# Fitting a minibinder to a ribonuclease P protein

How can a small helical protein grip a surface where lysines and arginines sit among hydrophobic side chains and exposed backbone? The basic residues offer both charged tips and long hydrocarbon stems, and any polar group buried on binding needs a partner to replace the water it loses. This is the problem posed by a site on the ribonuclease P protein component from Alphaproteobacteria.

Target sequence: MCSTLGDKNQSISSLKNRADFLRLNKSGKKWIAKNLIIQADEGTGEGRLRYGITVTKKTYKSAVKRNRIKRRLRALANDILKNKAIKNKDYVLIGRPSTLDAPYQTLEKDLIWCLKRMECHA

Starting minibinder sequence: QEEDEEEEEERFEEALDEILDPLAEAQRRGKLTREAFIKIYRILMNIPQLSPKFKRKVRKIFKKPDESPETLIQMFLSLLISIDEEYIAEEE

In silico complex, binder last:
């Protein structure tokens, strides 16, 4: 579903397959904030920032709650990773139980803090 | 029963958070105390839902006497993040 209109910017893109998620878990550097966890690793060398989101059933069995966390983390990626993270890296945002209801501004601060500690802040 | 399953799930999530907070503290300080190290080990080994394969990985971390605190923290985080992949199939 790649269209010419969708490719006009160097925007962020999604990690596409399970192997990328497994690689980041195995070799990526990880940082824990109060309300989320982030993984980061070197990208493909194409200059793009890619990201994935993980919210497991162990975080919440309720699909409604998991989807709410996914929406909040997706917004966070577009607001913070797109604008403030080093490009040509792969990132995974991982939900914690508290991601569900933490103030959004707190999630922003958590992610920025992680990016600075990981030396991935642009 | 549904109530028992939900309570078990909440206890599992609580145990994982009990480990994540000491790890977060260790990352902030750049230091993993012996007390935190032992606490993490004890909590992980007492979670009945974790596979024997996962517990063997935990034991391997505890056999590395000279690893830096940062390396130990990364090893624990990799294990914790992988629990759902190894323990419960979540792909849909």
């Amino acid at each position: 579903m790649c269209s010419t209109l969708g490719d006009k910017n160097q925007s962020i893109s999604s990690l596409k397959n399970r192997a990328d998620f497994l690689r980041l878990n195995k070799s990526g550097k990880k940082w824990i904030a109060k309300n989320l966890i982030i993984q980061a690793d070197e990208g493909t060398g194409e200059g793009r920032l890619r990201y994935g989101i993980t919210v497991t059933k162990k975080t919440y069995k309720s699909a409604v709650k998991r989807n709410r966390i996914k929406r909040r983390l997706r917004a966070l990626a577009n607001d913070i990773l797109k604008n403030k993270a080093i490009k040509n890296k792969d990132y995974v945002l991982i939900g914690r139980p508290s991601t569900l209801d933490a103030p959004y501004q707190t999630l922003e601060k958590d992610l920025i803090w992680c990016l600075k500690r990981m030396e991935c802040h642009a | 029963q549904e109530e028992d399953e939900e309570e078990e799930e909440e206890r599992f999530e609580e145990a994982l958070d009990e480990i994540l907070d000491p790890l977060a503290e260790a990352q902030r300080r750049g230091k993993l105390t012996r007390e935190a190290f032992i606490k993490i080990y004890r909590i992980l080994m007492n979670i009945p839902q974790l596979s024997p394969k996962f517990k063997r990985k935990v034991r391997k971390i505890f056999k590395k006497p000279d690893e830096s605190p940062e390396t130990l923290i990364q090893m624990f985080l990799s294990l914790l993040i992988s629990i759902d992949e190894e323990y419960i199939a979540e792909e849909e």

The 92-residue binder meets the target mainly through its helices 1 and 4. Each candidate is made from the current lead, the best design so far. All structures here are computed, so every effect on binding is a prediction rather than a measurement.

## 1. Candidate L77E

Binder L77, on helix 4, rests against target K30 and I32. What does L77E do by placing an acid near that lysine?

Result: The edit is predicted to diminish binding, and the starting design remains the current lead. No reliable bound arrangement emerges. A plausible reason is that glutamate removes hydrophobic cover from target I32 and is costly to bury.

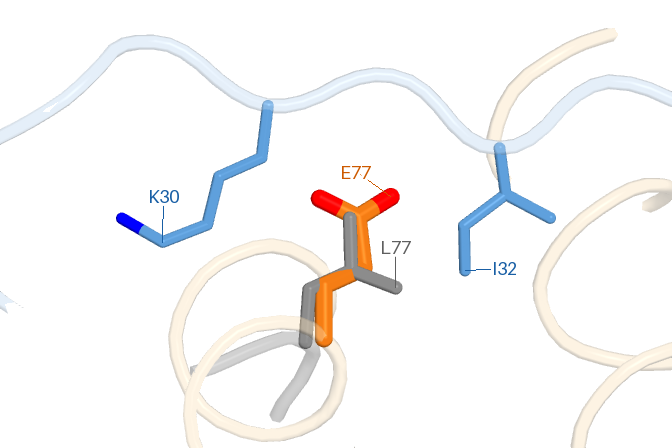
L77E beside target K30 and I32, with the old side chain gray, the new one orange and target residues blue. Dashes in these pictures mark polar contacts in a single prediction; some don't hold up in repeat predictions, and the text doesn't count them.

## 2. Candidate D84E, E85T

On helix 4, binder D84 lies against target T56 and K58, while binder E85 has no consistent partner. How do D84E and E85T fare together?

Result: Predicted binding is essentially unchanged, and neither edit is kept. Binder E84 only grazes target T56 and K58, and T85 finds no partner. Elsewhere, binder Q74 leaves target K29 and binder S78 loses a backbone hydrogen bond to target N25, at no evident net cost.

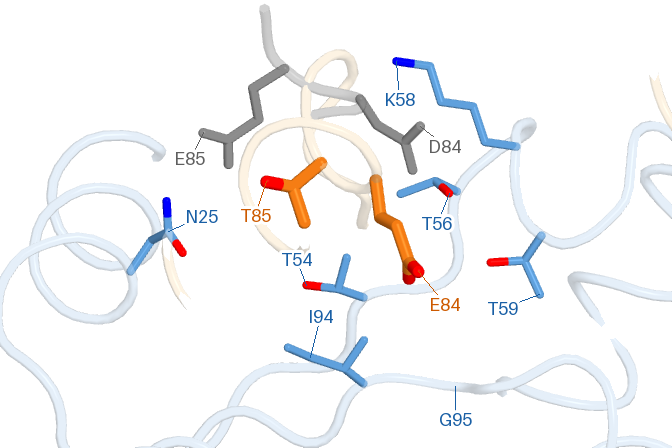
D84E and E85T near target N25, T56 and K58.

## 3. Candidate F12M, L77F

Binder F12, on helix 1, touches target K58, and binder L77 covers target K30 and I32. What follows from F12M and L77F, which keep both positions hydrophobic?

Result: The pair is predicted to diminish binding and is dropped. The binder cannot be placed with confidence. The new ring may be too bulky, or the lost ring may matter, but the two effects cannot be separated.

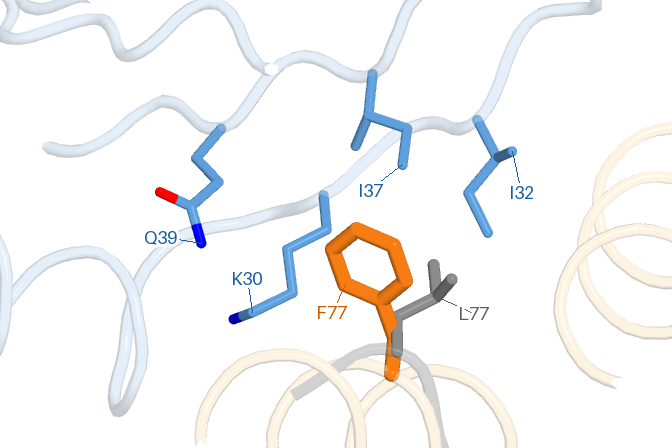
L77F with target K30, I32, I37 and Q39.

## 4. Candidate E85M, A89M, E91F

Binder E85 on helix 4 and A89 in the following loop lack steady contacts, while E91, also in that loop, touches target R18. What happens with E85M, A89M and E91F?

Result: Together they are predicted to boost binding, and this candidate becomes the current lead. M85 settles against target F21, L22 and N25, M89 against target T54 and T56, and F91 against target R18, F21 and T54. Binder S82 also gains a hydrogen bond to target N25. Covering unused nonpolar surface probably explains the gain, though no single edit can claim it.

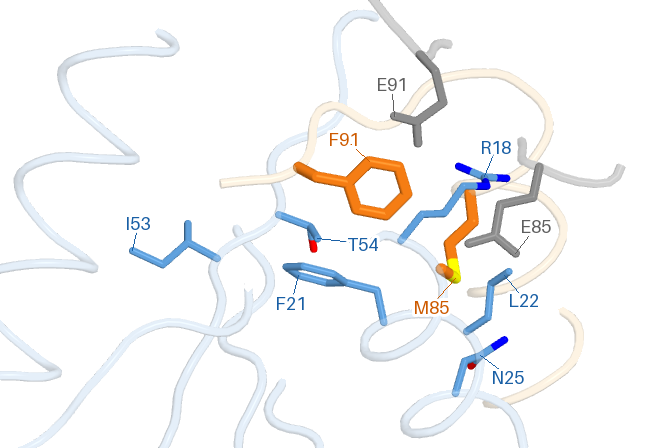
E91F and E85M near target R18, F21, L22 and N25, with the old binder laid onto the new pose.

## 5. Candidate E13Q, I81M, E90G

Binder E13 on helix 1 touches target K58, and I81 on helix 4 nestles among target N25, K30, Q39 and I94. Binder loop residue E90 forms salt bridges with target R66 and K70, touches target K57 and shares a backbone hydrogen bond with target V55. What is the effect of E13Q, I81M and E90G?

Result: This set is predicted to diminish binding, so the current lead stands. Q13 still touches target K58, but M81 reaches only target K30 and I37, G90 has no lasting contact, and binder S82 loses its hydrogen bond. Either a poorer fit at 81 or the lost salt bridges could be responsible.

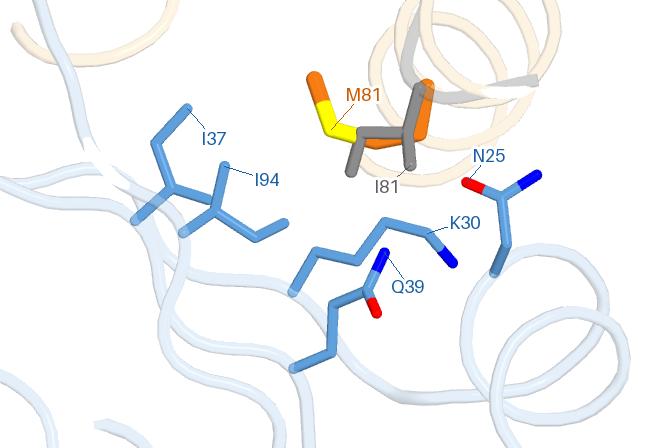
I81M among target N25, K30, I37, Q39 and I94.

## 6. Candidate E6L, L20F, I88A

On helix 1, binder E6 has no steady partner and L20 meets target I37 and R96. Binder I88, on helix 4, touches target T56 and K58 and shares a backbone hydrogen bond with target K57. Where do E6L, L20F and I88A leave the design?

Result: Modelled binding stays about level, and the edits are set aside. F20 lies against target I32 and I37, while L6 just brushes target K61 and A88 just brushes target K57. Small gains and losses may cancel.

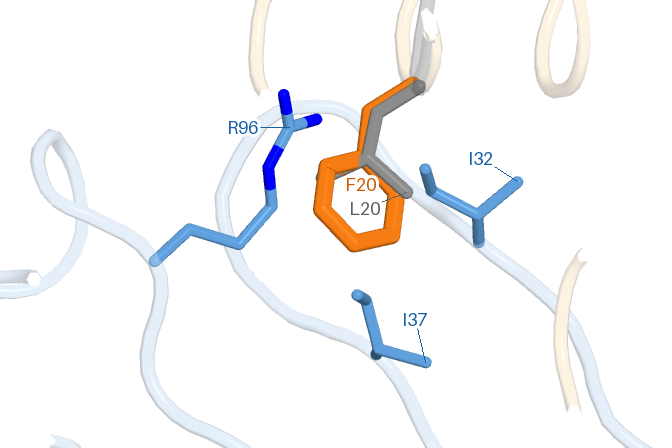
L20F beside target I32, I37 and R96.

## 7. Candidate S82L, E90M

Binder S82, on helix 4, hydrogen bonds to target N25, and binder E90 engages target V55, K57, R66 and K70. What comes of making both hydrophobic with S82L and E90M?

Result: The combination is predicted to diminish binding sharply and is discarded. No dependable complex is obtained. Leucine cannot supply serine's hydroxyl and may crowd the interface, while methionine cannot form salt bridges, so either edit could be at fault.

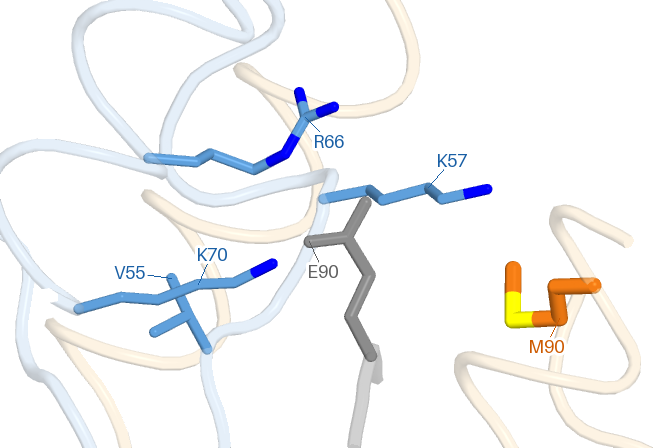
E90M near target V55, K57, R66 and K70, with the variant laid onto the earlier design's pose.

## 8. Candidate E13A, S78T

Binder E13 leans on target K58, and S78, on helix 4, makes hydrogen bonds involving backbone with target N25. How does the design respond to E13A and S78T?

Result: These edits are predicted to boost binding, and both join the current lead. A13 still touches target K58. T78 keeps a backbone hydrogen bond to target N25, presses against that residue and hydrogen bonds to target K30. Threonine's extra methyl group may improve the fit and alanine may steady helix 1, but their shares are unknown.

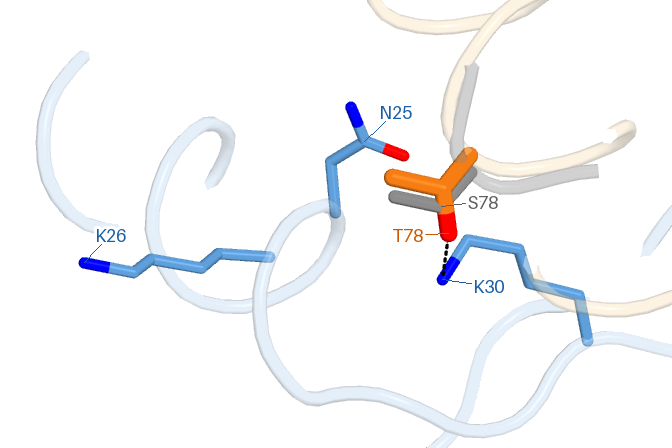
S78T with target N25, K26 and K30.

## 9. Candidate D84E, I88F

Binder D84 now touches target T56 and forms a salt bridge with target K58, while binder I88 rests on target K57. What do the larger side chains of D84E and I88F bring?

Result: The candidate is predicted to boost binding and takes over as the current lead. E84 hydrogen bonds to target T56 and still touches target K58, though without the salt bridge. F88 lies against the same lysine, whose stem may suit an aromatic ring. D84E brought no gain alongside E85T in candidate 2, so the ring or the changed surroundings probably matter.

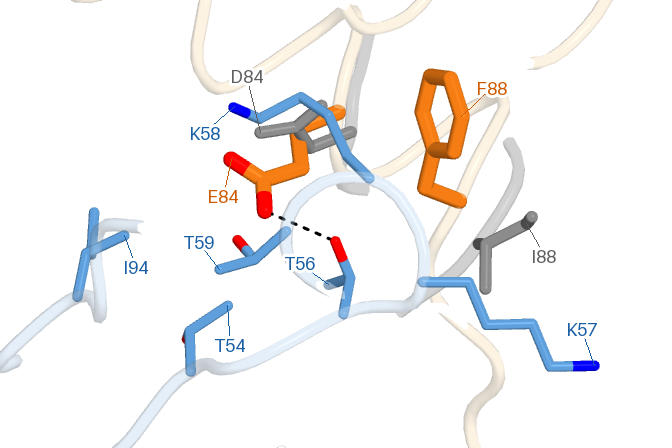
D84E and I88F near target T56, K57 and K58.

## 10. Candidate L20K, I81M

Binder L20 contacts target I37 and R96, and binder I81 sits among target N25, K30, Q39 and I94. What happens when L20K accompanies I81M?

Result: The two are predicted to diminish binding, and neither is retained. K20 touches target I32 and I37 but brings its positive charge close to target K58. M81 holds only target K30, and binder E84 loses target T56. Charge repulsion and a looser fit at 81 are both plausible causes.

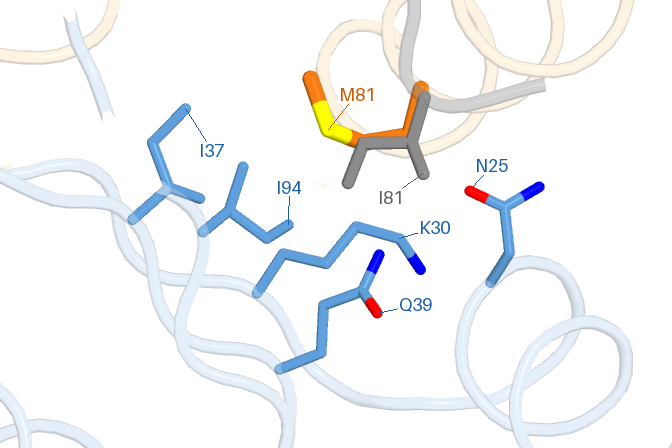
I81M surrounded by target N25, K30, I37, Q39 and I94.

## 11. Candidate A13D, Q74D, F91Q

Binder A13 touches target K58, and F91 covers target R18 and F21. Binder Q74, on helix 4, lies along target K29 and K30 and hydrogen bonds to the latter's backbone. How do A13D, Q74D and F91Q play out?

Result: They are predicted to diminish binding greatly, leaving the current lead in place. D13 stays against target K58, D74 trades glutamine's contacts for a salt bridge with target K30, and Q91 scarcely reaches target R18. Binder E90 also regains a salt bridge with target R66. The added charge pairs apparently cannot offset losses that include aromatic packing and a hydrogen bond to backbone.

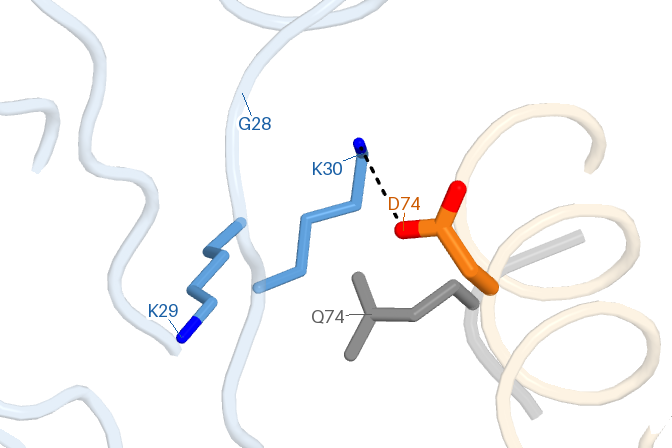
Q74D next to target G28, K29 and K30.

## 12. Candidate A13D, I81T

With binder A13 against target K58 and binder I81 among target N25, K30, Q39 and I94, what is the outcome of A13D and I81T?

Result: This pairing is predicted to diminish binding by a wide margin and is not kept. D13 only skims target K58. T81 hydrogen bonds to target N25 and touches target K30 but loses target Q39 and I94, and binder E84 lets go of target T56. Threonine probably underfills the space, although aspartate, a poor helix former present in candidate 11 too, may share the blame.

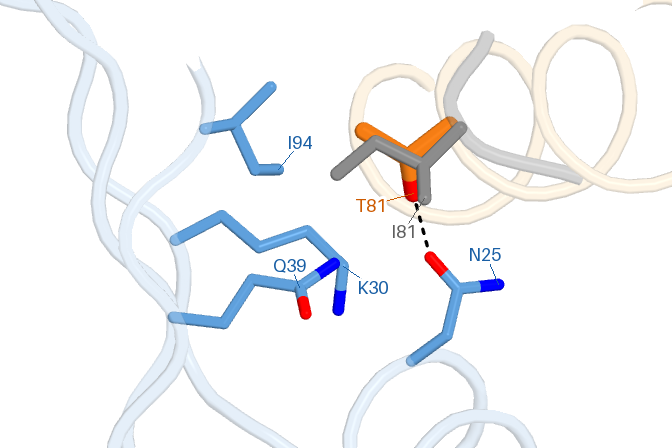
I81T with target N25, K30, Q39 and I94.

## 13. Candidate E6D, E70R, E84Q

Binder E6 grazes target K61, and E70, on helix 4, forms a salt bridge with target K29. Binder E84 hydrogen bonds to target T56 and touches target K58. What do E6D, E70R and E84Q change?

Result: The trio is predicted to diminish binding and is dropped. D6 remains marginal, R70 has no stable partner and Q84 keeps only target K58. Removing two negative charges and adding a positive one likely weakens attraction to this basic surface.

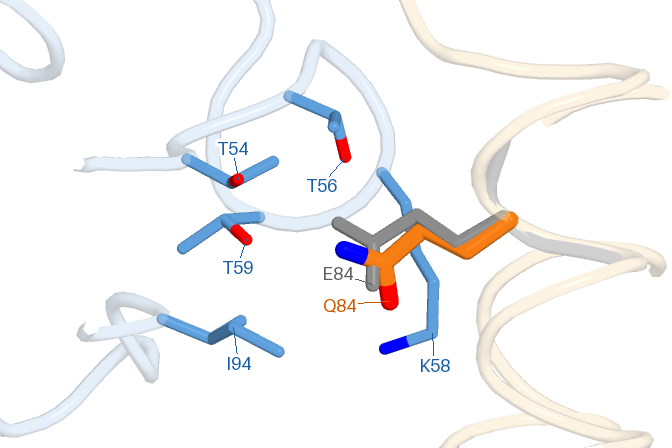
E84Q near target T54, T56, K58 and T59.

## 14. Candidate D17I

In the current lead, binder D17 on helix 1 forms a salt bridge with target K58. What happens when D17I replaces the acid with a branched hydrocarbon?

Result: On its own, this edit is predicted to boost binding, and it enters the current lead. I17 fits against target K58 and P97, binder E84 picks up a salt bridge with that lysine, and binder F88 reaches target T56. The design seems to gain nonpolar contact while the lysine still has a charged partner.

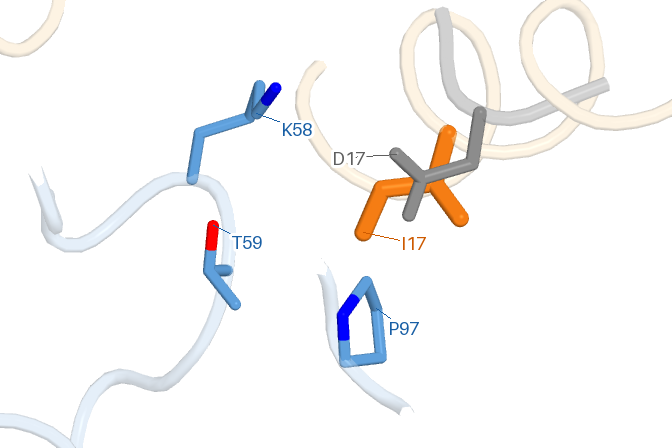
D17I beside target K58, T59 and P97.

## 15. Candidate E92Q

Binder E92, at the end of the chain, makes no sustained contact with the target. Does neutralizing its side chain with E92Q matter?

Result: Little changes in predicted binding, and the current lead is retained. Q92 is equally unattached, which suggests that this side chain lies outside the interface.

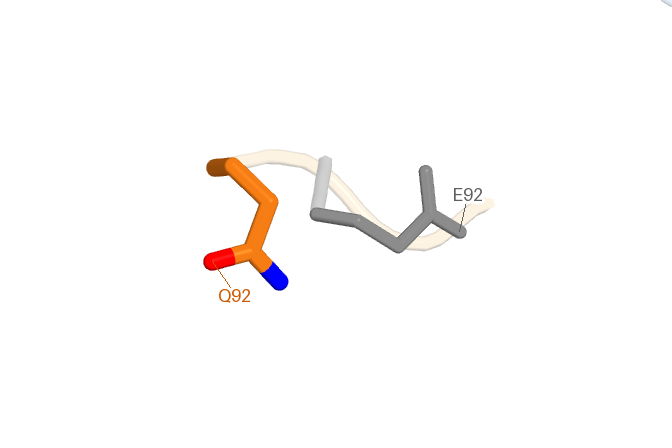
E92Q, with no target residue close enough to be drawn.

## 16. Candidate N46S, K63A, L77I

Binder N46 on helix 2 and K63 on helix 3 have no regular target partners, whereas binder L77 covers target K30 and I32. What results from N46S, K63A and L77I?

Result: Binding is expected to stay about the same, so the edits are not adopted. S46 and A63 remain unengaged, and I77 keeps both of leucine's partners. Binder L20 shifts from target I32 to I37, and binder Q27 stops packing against target I32. Isoleucine probably substitutes well because it matches leucine in size and hydrophobicity.

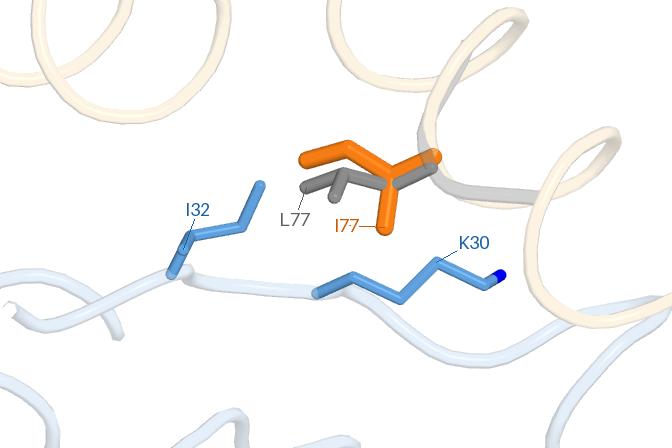
L77I against target K30 and I32.

## What this target wants from a binder

Candidate 14 is the best design overall and is predicted to bind far better than the start. It carries E13A, D17I, S78T, D84E, E85M, I88F, A89M and E91F.

Final sequence: QEEDEEEEEERFAEALIEILDPLAEAQRRGKLTREAFIKIYRILMNIPQLSPKFKRKVRKIFKKPDESPETLIQMFLTLLISIEMEYFMEFE

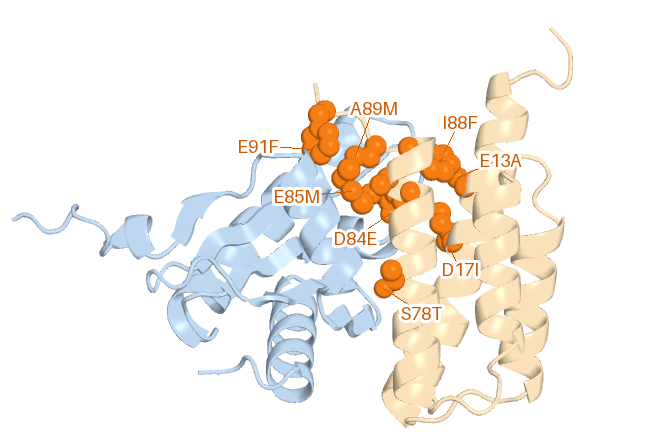
The whole final complex, with the target pale blue, the binder pale orange and side chains that differ from the start as orange spheres.

The predictions favor well-fitted hydrophobic side chains, despite the target's many charges. On binder helix 4, that means leucine or isoleucine at 77 against target K30 and I32, and isoleucine at 81 reaching target Q39 and I94. Binder M85, M89 and F91 extend the interface over target R18, F21, L22, T54 and T56. Binder A13, I17 and F88 gather around target K58, with binder E84 supplying the countercharge.

Polar groups appear most useful where they have specific partners. In the final model, binder Q27 and Q74 hydrogen bond to the target's strand backbone, and binder T78 and S82 to target N25. Binder D21 pairs with target R96, and binder E6 and E10 with target K61.

The predictions disfavor glutamate at binder position 77. With less certainty, because these edits came in groups, they also disfavor phenylalanine at 77, methionine or threonine at 81, aspartate at 13 or 74, leucine at 82, glutamine at 84 or 91, and positive charge at 20 or 70. Both candidates that replaced binder E90 also fell behind, although it has no steady contact in the final model.